# Designing a minibinder for a peroxiredoxin family protein

The target is a peroxiredoxin family protein from Caldibacillus debilis.

Target sequence: MGKRAPDFQLPALSGGRIRLSDYRGKRVVLNFWASWCGPCRKEMPEMAEFYGKRRGGGVEILAVNMTFSERNRLAVEEFAREGGFIFPILLDEKEAAADLYRIITIPTTYFLNEEGIITGIRIGPLDKKILEDFGEGGK

Starting binder sequence: RRRYSREEKKRIFERFMKRLMSYFGYDDDDDDDYYAYDFDDLYSNRDNFRRFLRFQRRRVRRLKDERLERLLRLLKRVFL

Co-folded model of the target and the binder:
Amino acid sequence: MGKRAPDFQLPALSGGRIRLSDYRGKRVVLNFWASWCGPCRKEMPEMAEFYGKRRGGGVEILAVNMTFSERNRLAVEEFAREGGFIFPILLDEKEAAADLYRIITIPTTYFLNEEGIITGIRIGPLDKKILEDFGEGGK
Amino acid sequence: RRRYSREEKKRIFERFMKRLMSYFGYDDDDDDDYYAYDFDDLYSNRDNFRRFLRFQRRRVRRLKDERLERLLRLLKRVFL
Repeated sequence: MGKRAPDFQLPALSGGRIRLSDYRGKRVVLNFWASWCGPCRKEMPEMAEFYGKRRGGGVEILAVNMTFSERNRLAVEEFAREGGFIFPILLDEKEAAADLYRIITIPTTYFLNEEGIITGIRIGPLDKKILEDFGEGGK
Repeated sequence: RRRYSREEKKRIFERFMKRLMSYFGYDDDDDDDYYAYDFDDLYSNRDNFRRFLRFQRRRVRRLKDERLERLLRLLKRVFL
């Protein structure tokens, strides 16, 4: 907390690779999740709604899937398609980001300011209030 | 071949989750979401529950908490 978020690079579900440090200049919701996780599934629509309202407004969502824990990549693709999620989904295929962030349980969310500094950590599901507070308090 | 009722399984799950979450000390700040973990969802889908247990086992081992490890083994026995 109050420290720079460790940098990493992961494959994106949409193709290519995404590096966390490329998002400097934007506030980031860094979310760790899996499709088998019920609370994760419940929070994703809330995240999608929040992102849709703020797209292009200086807030990004990076949803890091615990791919090493999934049945297969196709399961992740099907889940994302069915949910219509428009924010980037990153694939932690080798457990690297989970280890780097010492993820113990999911969902877990790190809130980053424009400098990549961790300003909040949420263990457990997000809700509309938590997301709106971050959206308003990012200044 | 001991049979466990749904409520007995739920209590074991809740003991595991309570100890796990207390390890982080965050209960003091946001306890209203502490029990948002969906026992009913995991209970209804054995594959999801198996993945939950496998995910948690790797993390719990890093904590080196013997009681937490025992609770996880008990969960595996009563659900699988």

All structures and effects of sequence changes are computed predictions, not measurements.

## L63F

Problem: Is the L63F variant predicted to bind at least as well as the starting design?

Solution: Yes, it matches it. In the binder's third helix, either side chain rests against target I104. The larger ring brings no evident benefit, so the starting sequence remains the working design.

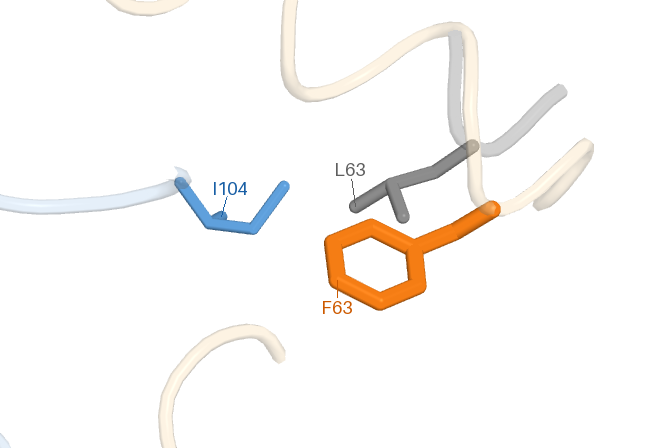
L63F beside target I104, with the old side chain gray, the new one orange and target residues blue. Each close-up shows one of several predicted models, with close polar atoms joined by dashes; the text counts only contacts that most of the models share.

## D27F

Problem: Is D27F predicted to make the binder stickier?

Solution: No, likely unchanged. Neither aspartate nor phenylalanine at this loop position keeps in contact with the target.

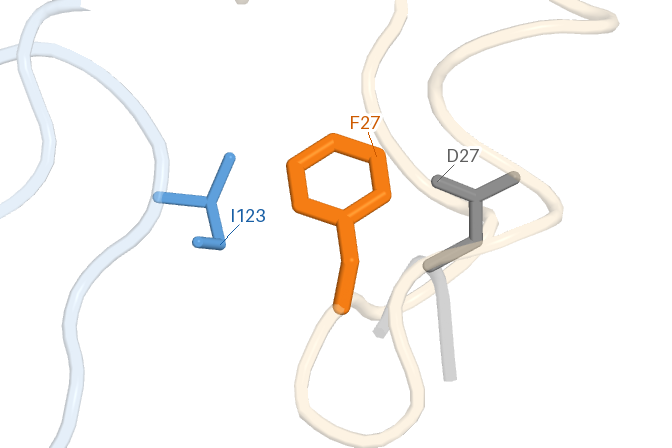
D27F with target I123.

## D29V

Problem: Would the D29V variant be expected to lose grip?

Solution: No, its grip should stay similar. Neither loop residue engages the target steadily. Binder D38 loses its salt bridge to target K42 without apparent cost.

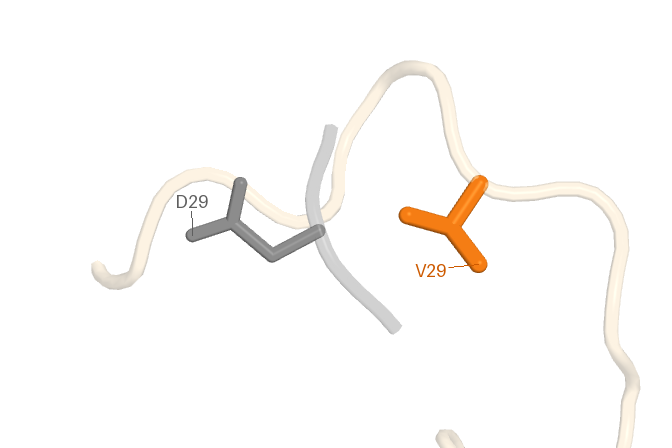
D29V, with the old binder overlaid on the new pose and no target residue close enough to draw.

## R51D

Problem: Does R51D enhance predicted binding?

Solution: No, it diminishes it. In helix 3, aspartate keeps arginine's packing against target W36 and R71 and replaces a like-charge pairing with a salt bridge to R71. However, binder D47 loses its own bridge to R71, and binder Y26 loses a hydrogen bond. The new attraction may simply displace an existing one.

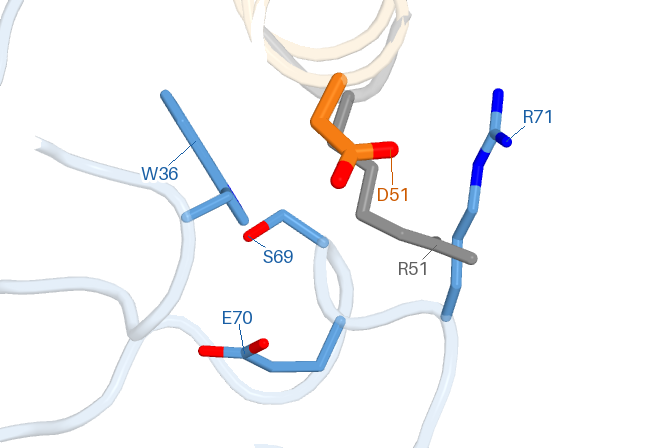
R51D with target W36, S69, E70 and R71.

## L63I

Problem: Is binding expected to be better or worse after L63I?

Solution: Neither, it should be similar. Isoleucine, matching leucine in size and nonpolar character, preserves the contact with target I104.

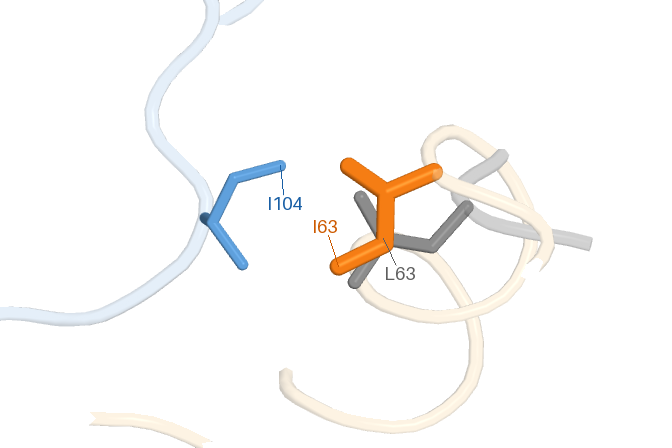
L63I beside target I104.

## D33M

Problem: Summarize the predicted consequence of D33M.

Solution: Essentially unaltered binding. The loop aspartate only grazes target R122 and P125, and methionine finds no lasting contact, so little seems at stake.

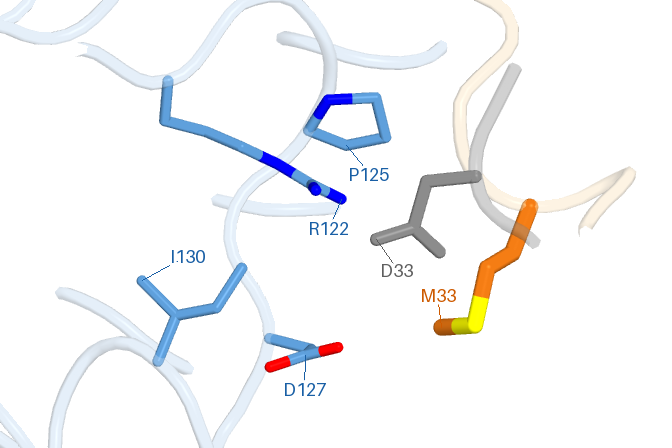
D33M with target R122, P125, D127 and I130.

## R51E

Problem: Is R51E predicted to at least equal the working design?

Solution: No, it falls far short. Glutamate still touches target W36 but gives up arginine's packing against target R71. Both acids fare worse here, suggesting that arginine's fit, or its charge near binder D47, outweighs repulsion from R71.

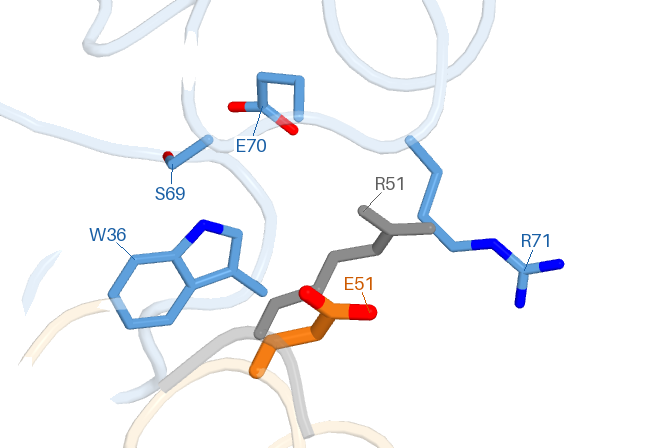
R51E with target W36, S69, E70 and R71.

## Y26Q

Problem: Should we expect a stickier binder from Y26Q?

Solution: No, likely about the same. The loop tyrosine lies against target I123 and hydrogen-bonds to its backbone. Glutamine does neither, so these contacts appear dispensable.

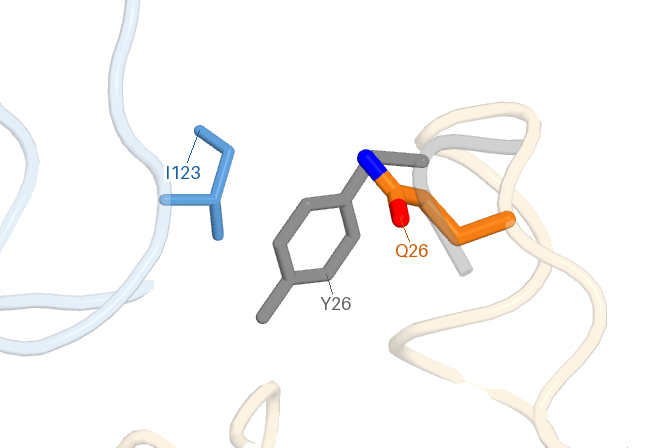
Y26Q with target I123.

## F52Y

Problem: Would F52Y loosen the binder's modelled grip?

Solution: No, it stays about level. Either ring in helix 3 packs against target W36, and the added hydroxyl seems merely tolerated.

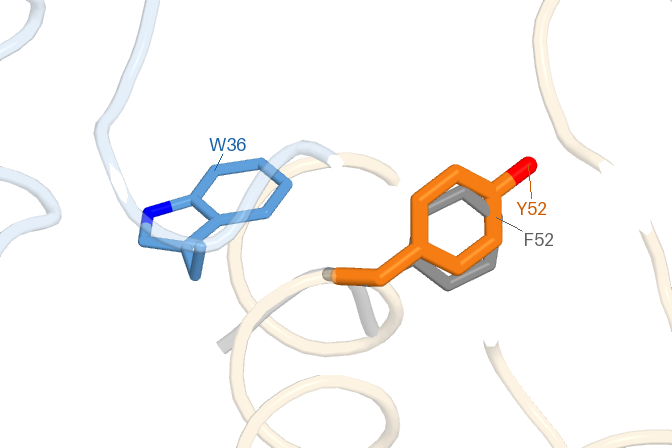
F52Y beside target W36.

## D32P

Problem: Is computed binding enhanced by D32P?

Solution: Yes, enhanced. Neither residue holds a target contact, although binder Y37 now meets target C37. Proline restricts the backbone and may settle this loop, but the contacts alone do not explain the gain. D32P joins the working design.

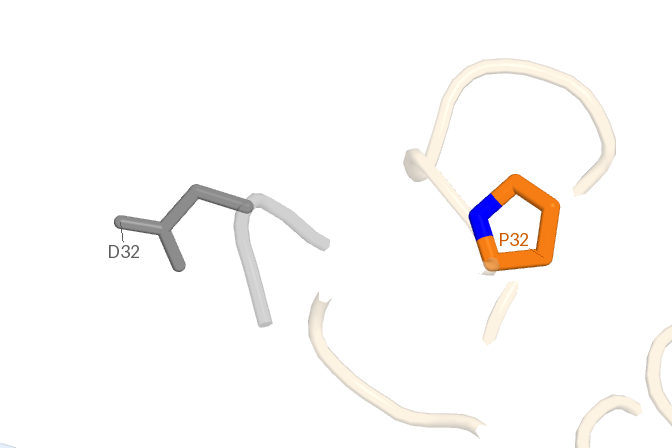
D32P, with the old binder overlaid on the new pose and no target residue within drawing range.

## F24N

Problem: Is binding predicted to be better or worse after F24N?

Solution: Better. In helix 1, asparagine retains phenylalanine's packing against target I104 and I123 and adds a hydrogen bond to target T105. Nearby contacts rearrange, with binder M21 moving from I123 to T105. A small amide plausibly suits this polar spot among nonpolar residues. The working design now carries D32P and F24N.

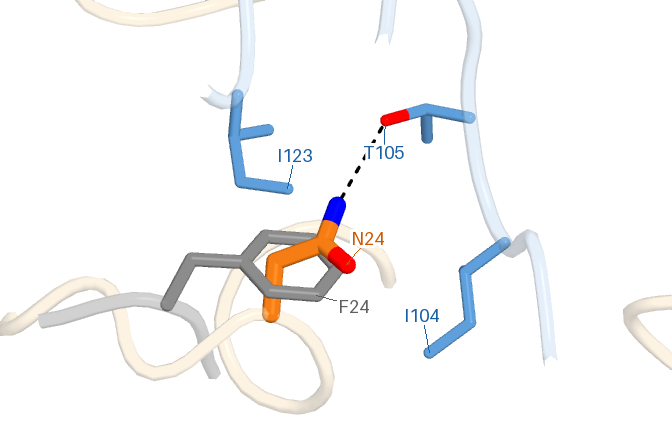
F24N with target I104, T105 and I123.

## L63F with D32P and F24N in place

Problem: What is the predicted consequence of L63F now?

Solution: Reduced binding. Leucine only brushes target I104, whereas phenylalanine packs against it, but binder M21 and F55 lose touch with target T105. The ring may disturb the rearranged interface: a change that is neutral in one sequence can be costly in another.

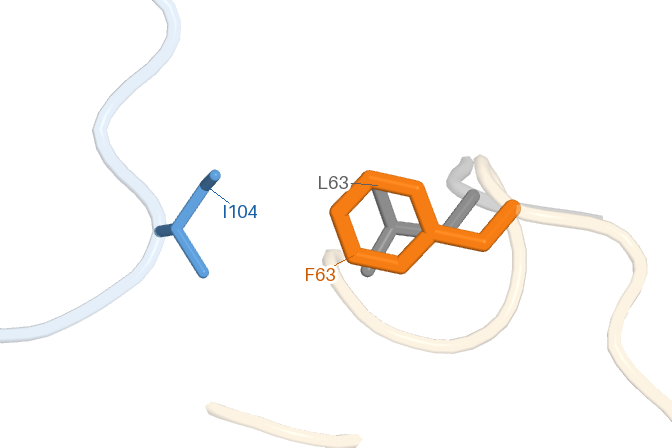
L63F next to target I104.

## K64S

Problem: Is the K64S variant expected to keep up with the working design?

Solution: No, it falls short. Neither loop residue contacts the target consistently, so the cause is unclear. It may be indirect, since binder R54 and F55 lose contact with target S69 and T105, respectively.

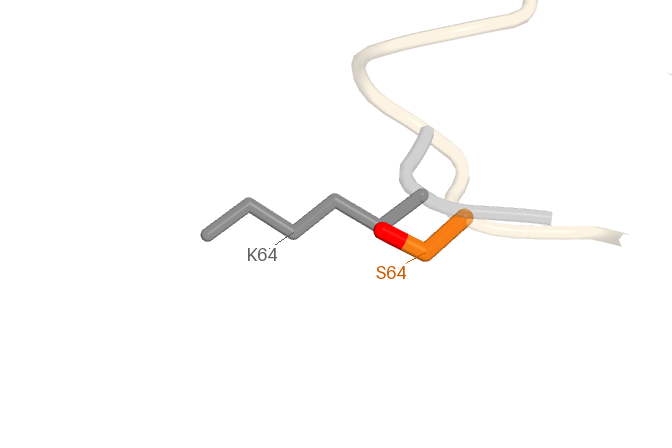
K64S, with no target residue near enough to show.

## R59E

Problem: Is R59E predicted to make the binder stickier?

Solution: No, likely less sticky. This helix 3 arginine forms salt bridges with target E95 and D99. Glutamate bridges to target R102 instead and still touches target I104, but its negative charge probably sits poorly near the two acids.

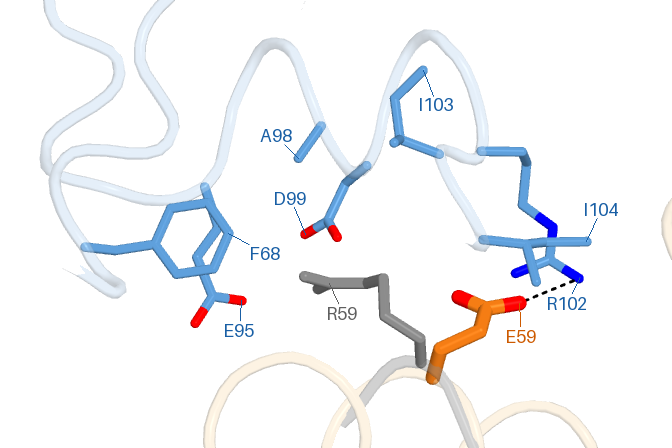
R59E with target residues including E95, D99, R102 and I104.

## R62K

Problem: Would the R62K variant be expected to lose grip?

Solution: No, it should hold about as well. In helix 3, lysine turns arginine's packing against target D99 into a salt bridge, while binder R58 loses its bridge to D99. The two effects may cancel.

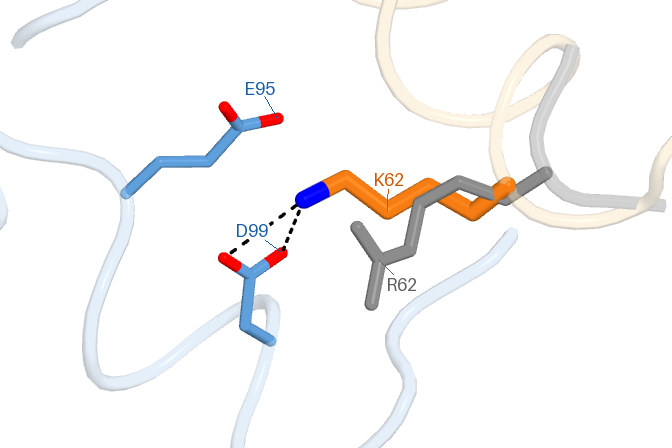
R62K with target E95 and D99.

## L20D

Problem: Does L20D enhance modelled binding?

Solution: No, it greatly diminishes it. This helix 1 leucine lies against target I104 and T105. Aspartate still touches I104 and hydrogen-bonds to T105, but the binder shifts and its N24 loses the hydrogen bond to T105. A charge against this largely nonpolar patch is probably costly.

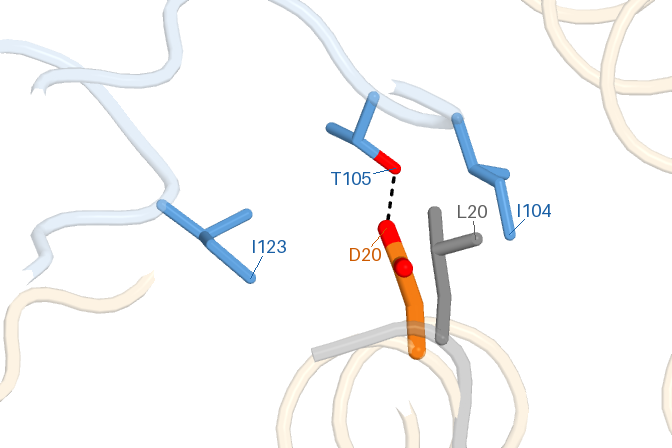
L20D with target I104, T105 and I123, the old binder overlaid on the new pose.

## N24L

Problem: Would predicted binding be better or worse after N24L?

Solution: Far worse. Leucine keeps the packing against target I104 and I123, but its side chain cannot hydrogen-bond to target T105. Asparagine outperforms both leucine and phenylalanine, which points to that bond as its advantage.

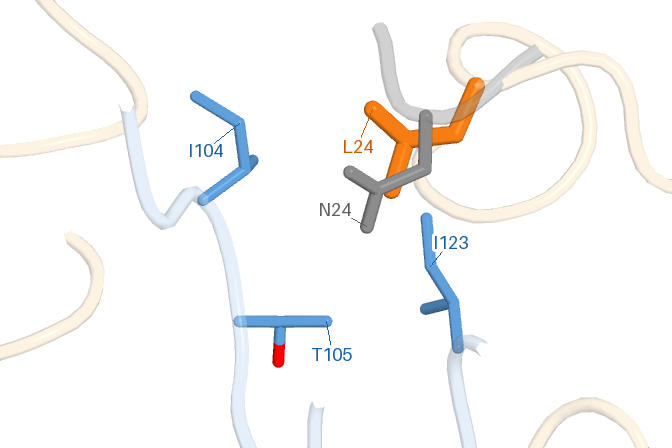
N24L with target I104, T105 and I123.

## F55A

Problem: Summarize the expected effect of F55A.

Solution: Sharply reduced binding. From helix 3, phenylalanine reaches target W36, M66, F68, S69, T105 and I106. With alanine, the binder cannot be placed reliably on the target, suggesting that the ring anchors the interface.

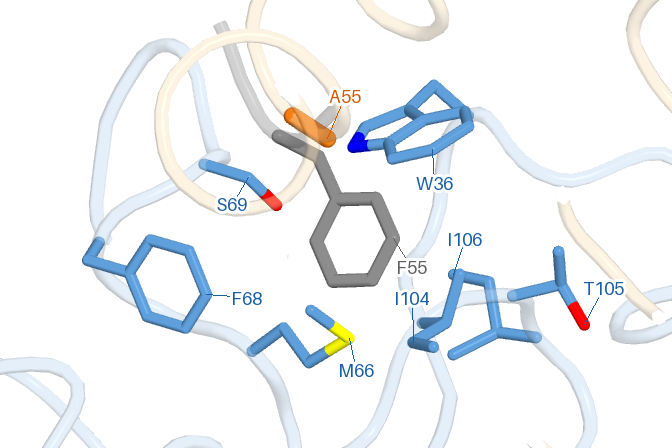
F55A with target residues including W36, M66, F68 and I106.

## R59V

Problem: Is R59V predicted to be at least as good as the working design?

Solution: Yes, it matches it, though it is not carried forward. Valine keeps the contact with target I104 but loses the bridges to target E95 and D99. A new bridge from binder R62 to E95 may compensate. The R59E penalty therefore seems to come from adding an acid more than from removing arginine.

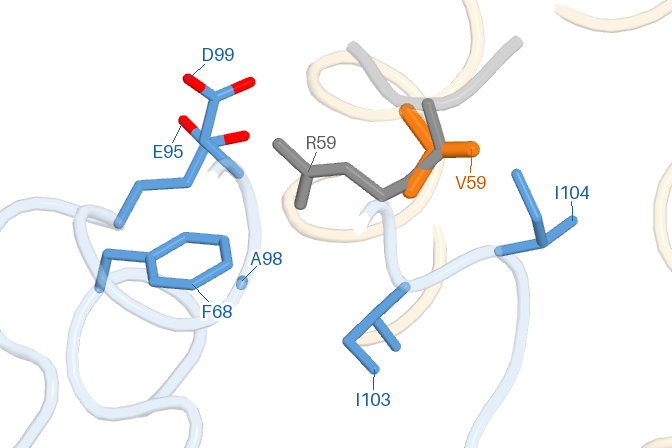
R59V with target residues including E95, D99 and I104.

## What this target wants from a binder

The best design combines D32P and F24N and is predicted to bind far better than the start.

Final sequence: RRRYSREEKKRIFERFMKRLMSYNGYDDDDDPDYYAYDFDDLYSNRDNFRRFLRFQRRRVRRLKDERLERLLRLLKRVFL

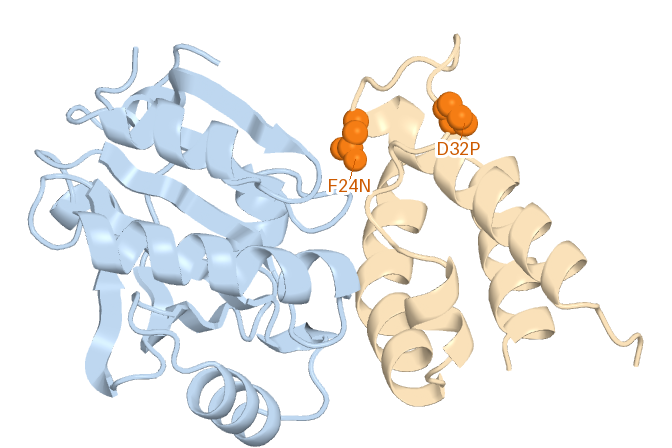
The final complex, with the target pale blue, the binder pale orange and the side chains changed by F24N and D32P as orange spheres.

The predictions favor a large aromatic anchor at binder position 55, facing the target's nonpolar W36, M66, F68 and I106. Around target I104 and T105, they favor a nonpolar leucine at binder position 20 and a hydrogen-bonding asparagine at 24. They also prefer proline to aspartate at loop position 32, arginine to either acid at 51, and lysine to serine at 64.

Binder positions 52 and 62 tolerate similar side chains, and 59 accepts arginine or valine. Nonpolar replacements at loop positions 27, 29 and 33 bring no predicted gain. The changes to avoid, by these predictions, are acids at 20, 51 and 59, purely nonpolar side chains at 24, alanine at 55, and phenylalanine at 63 once P32 and N24 are present.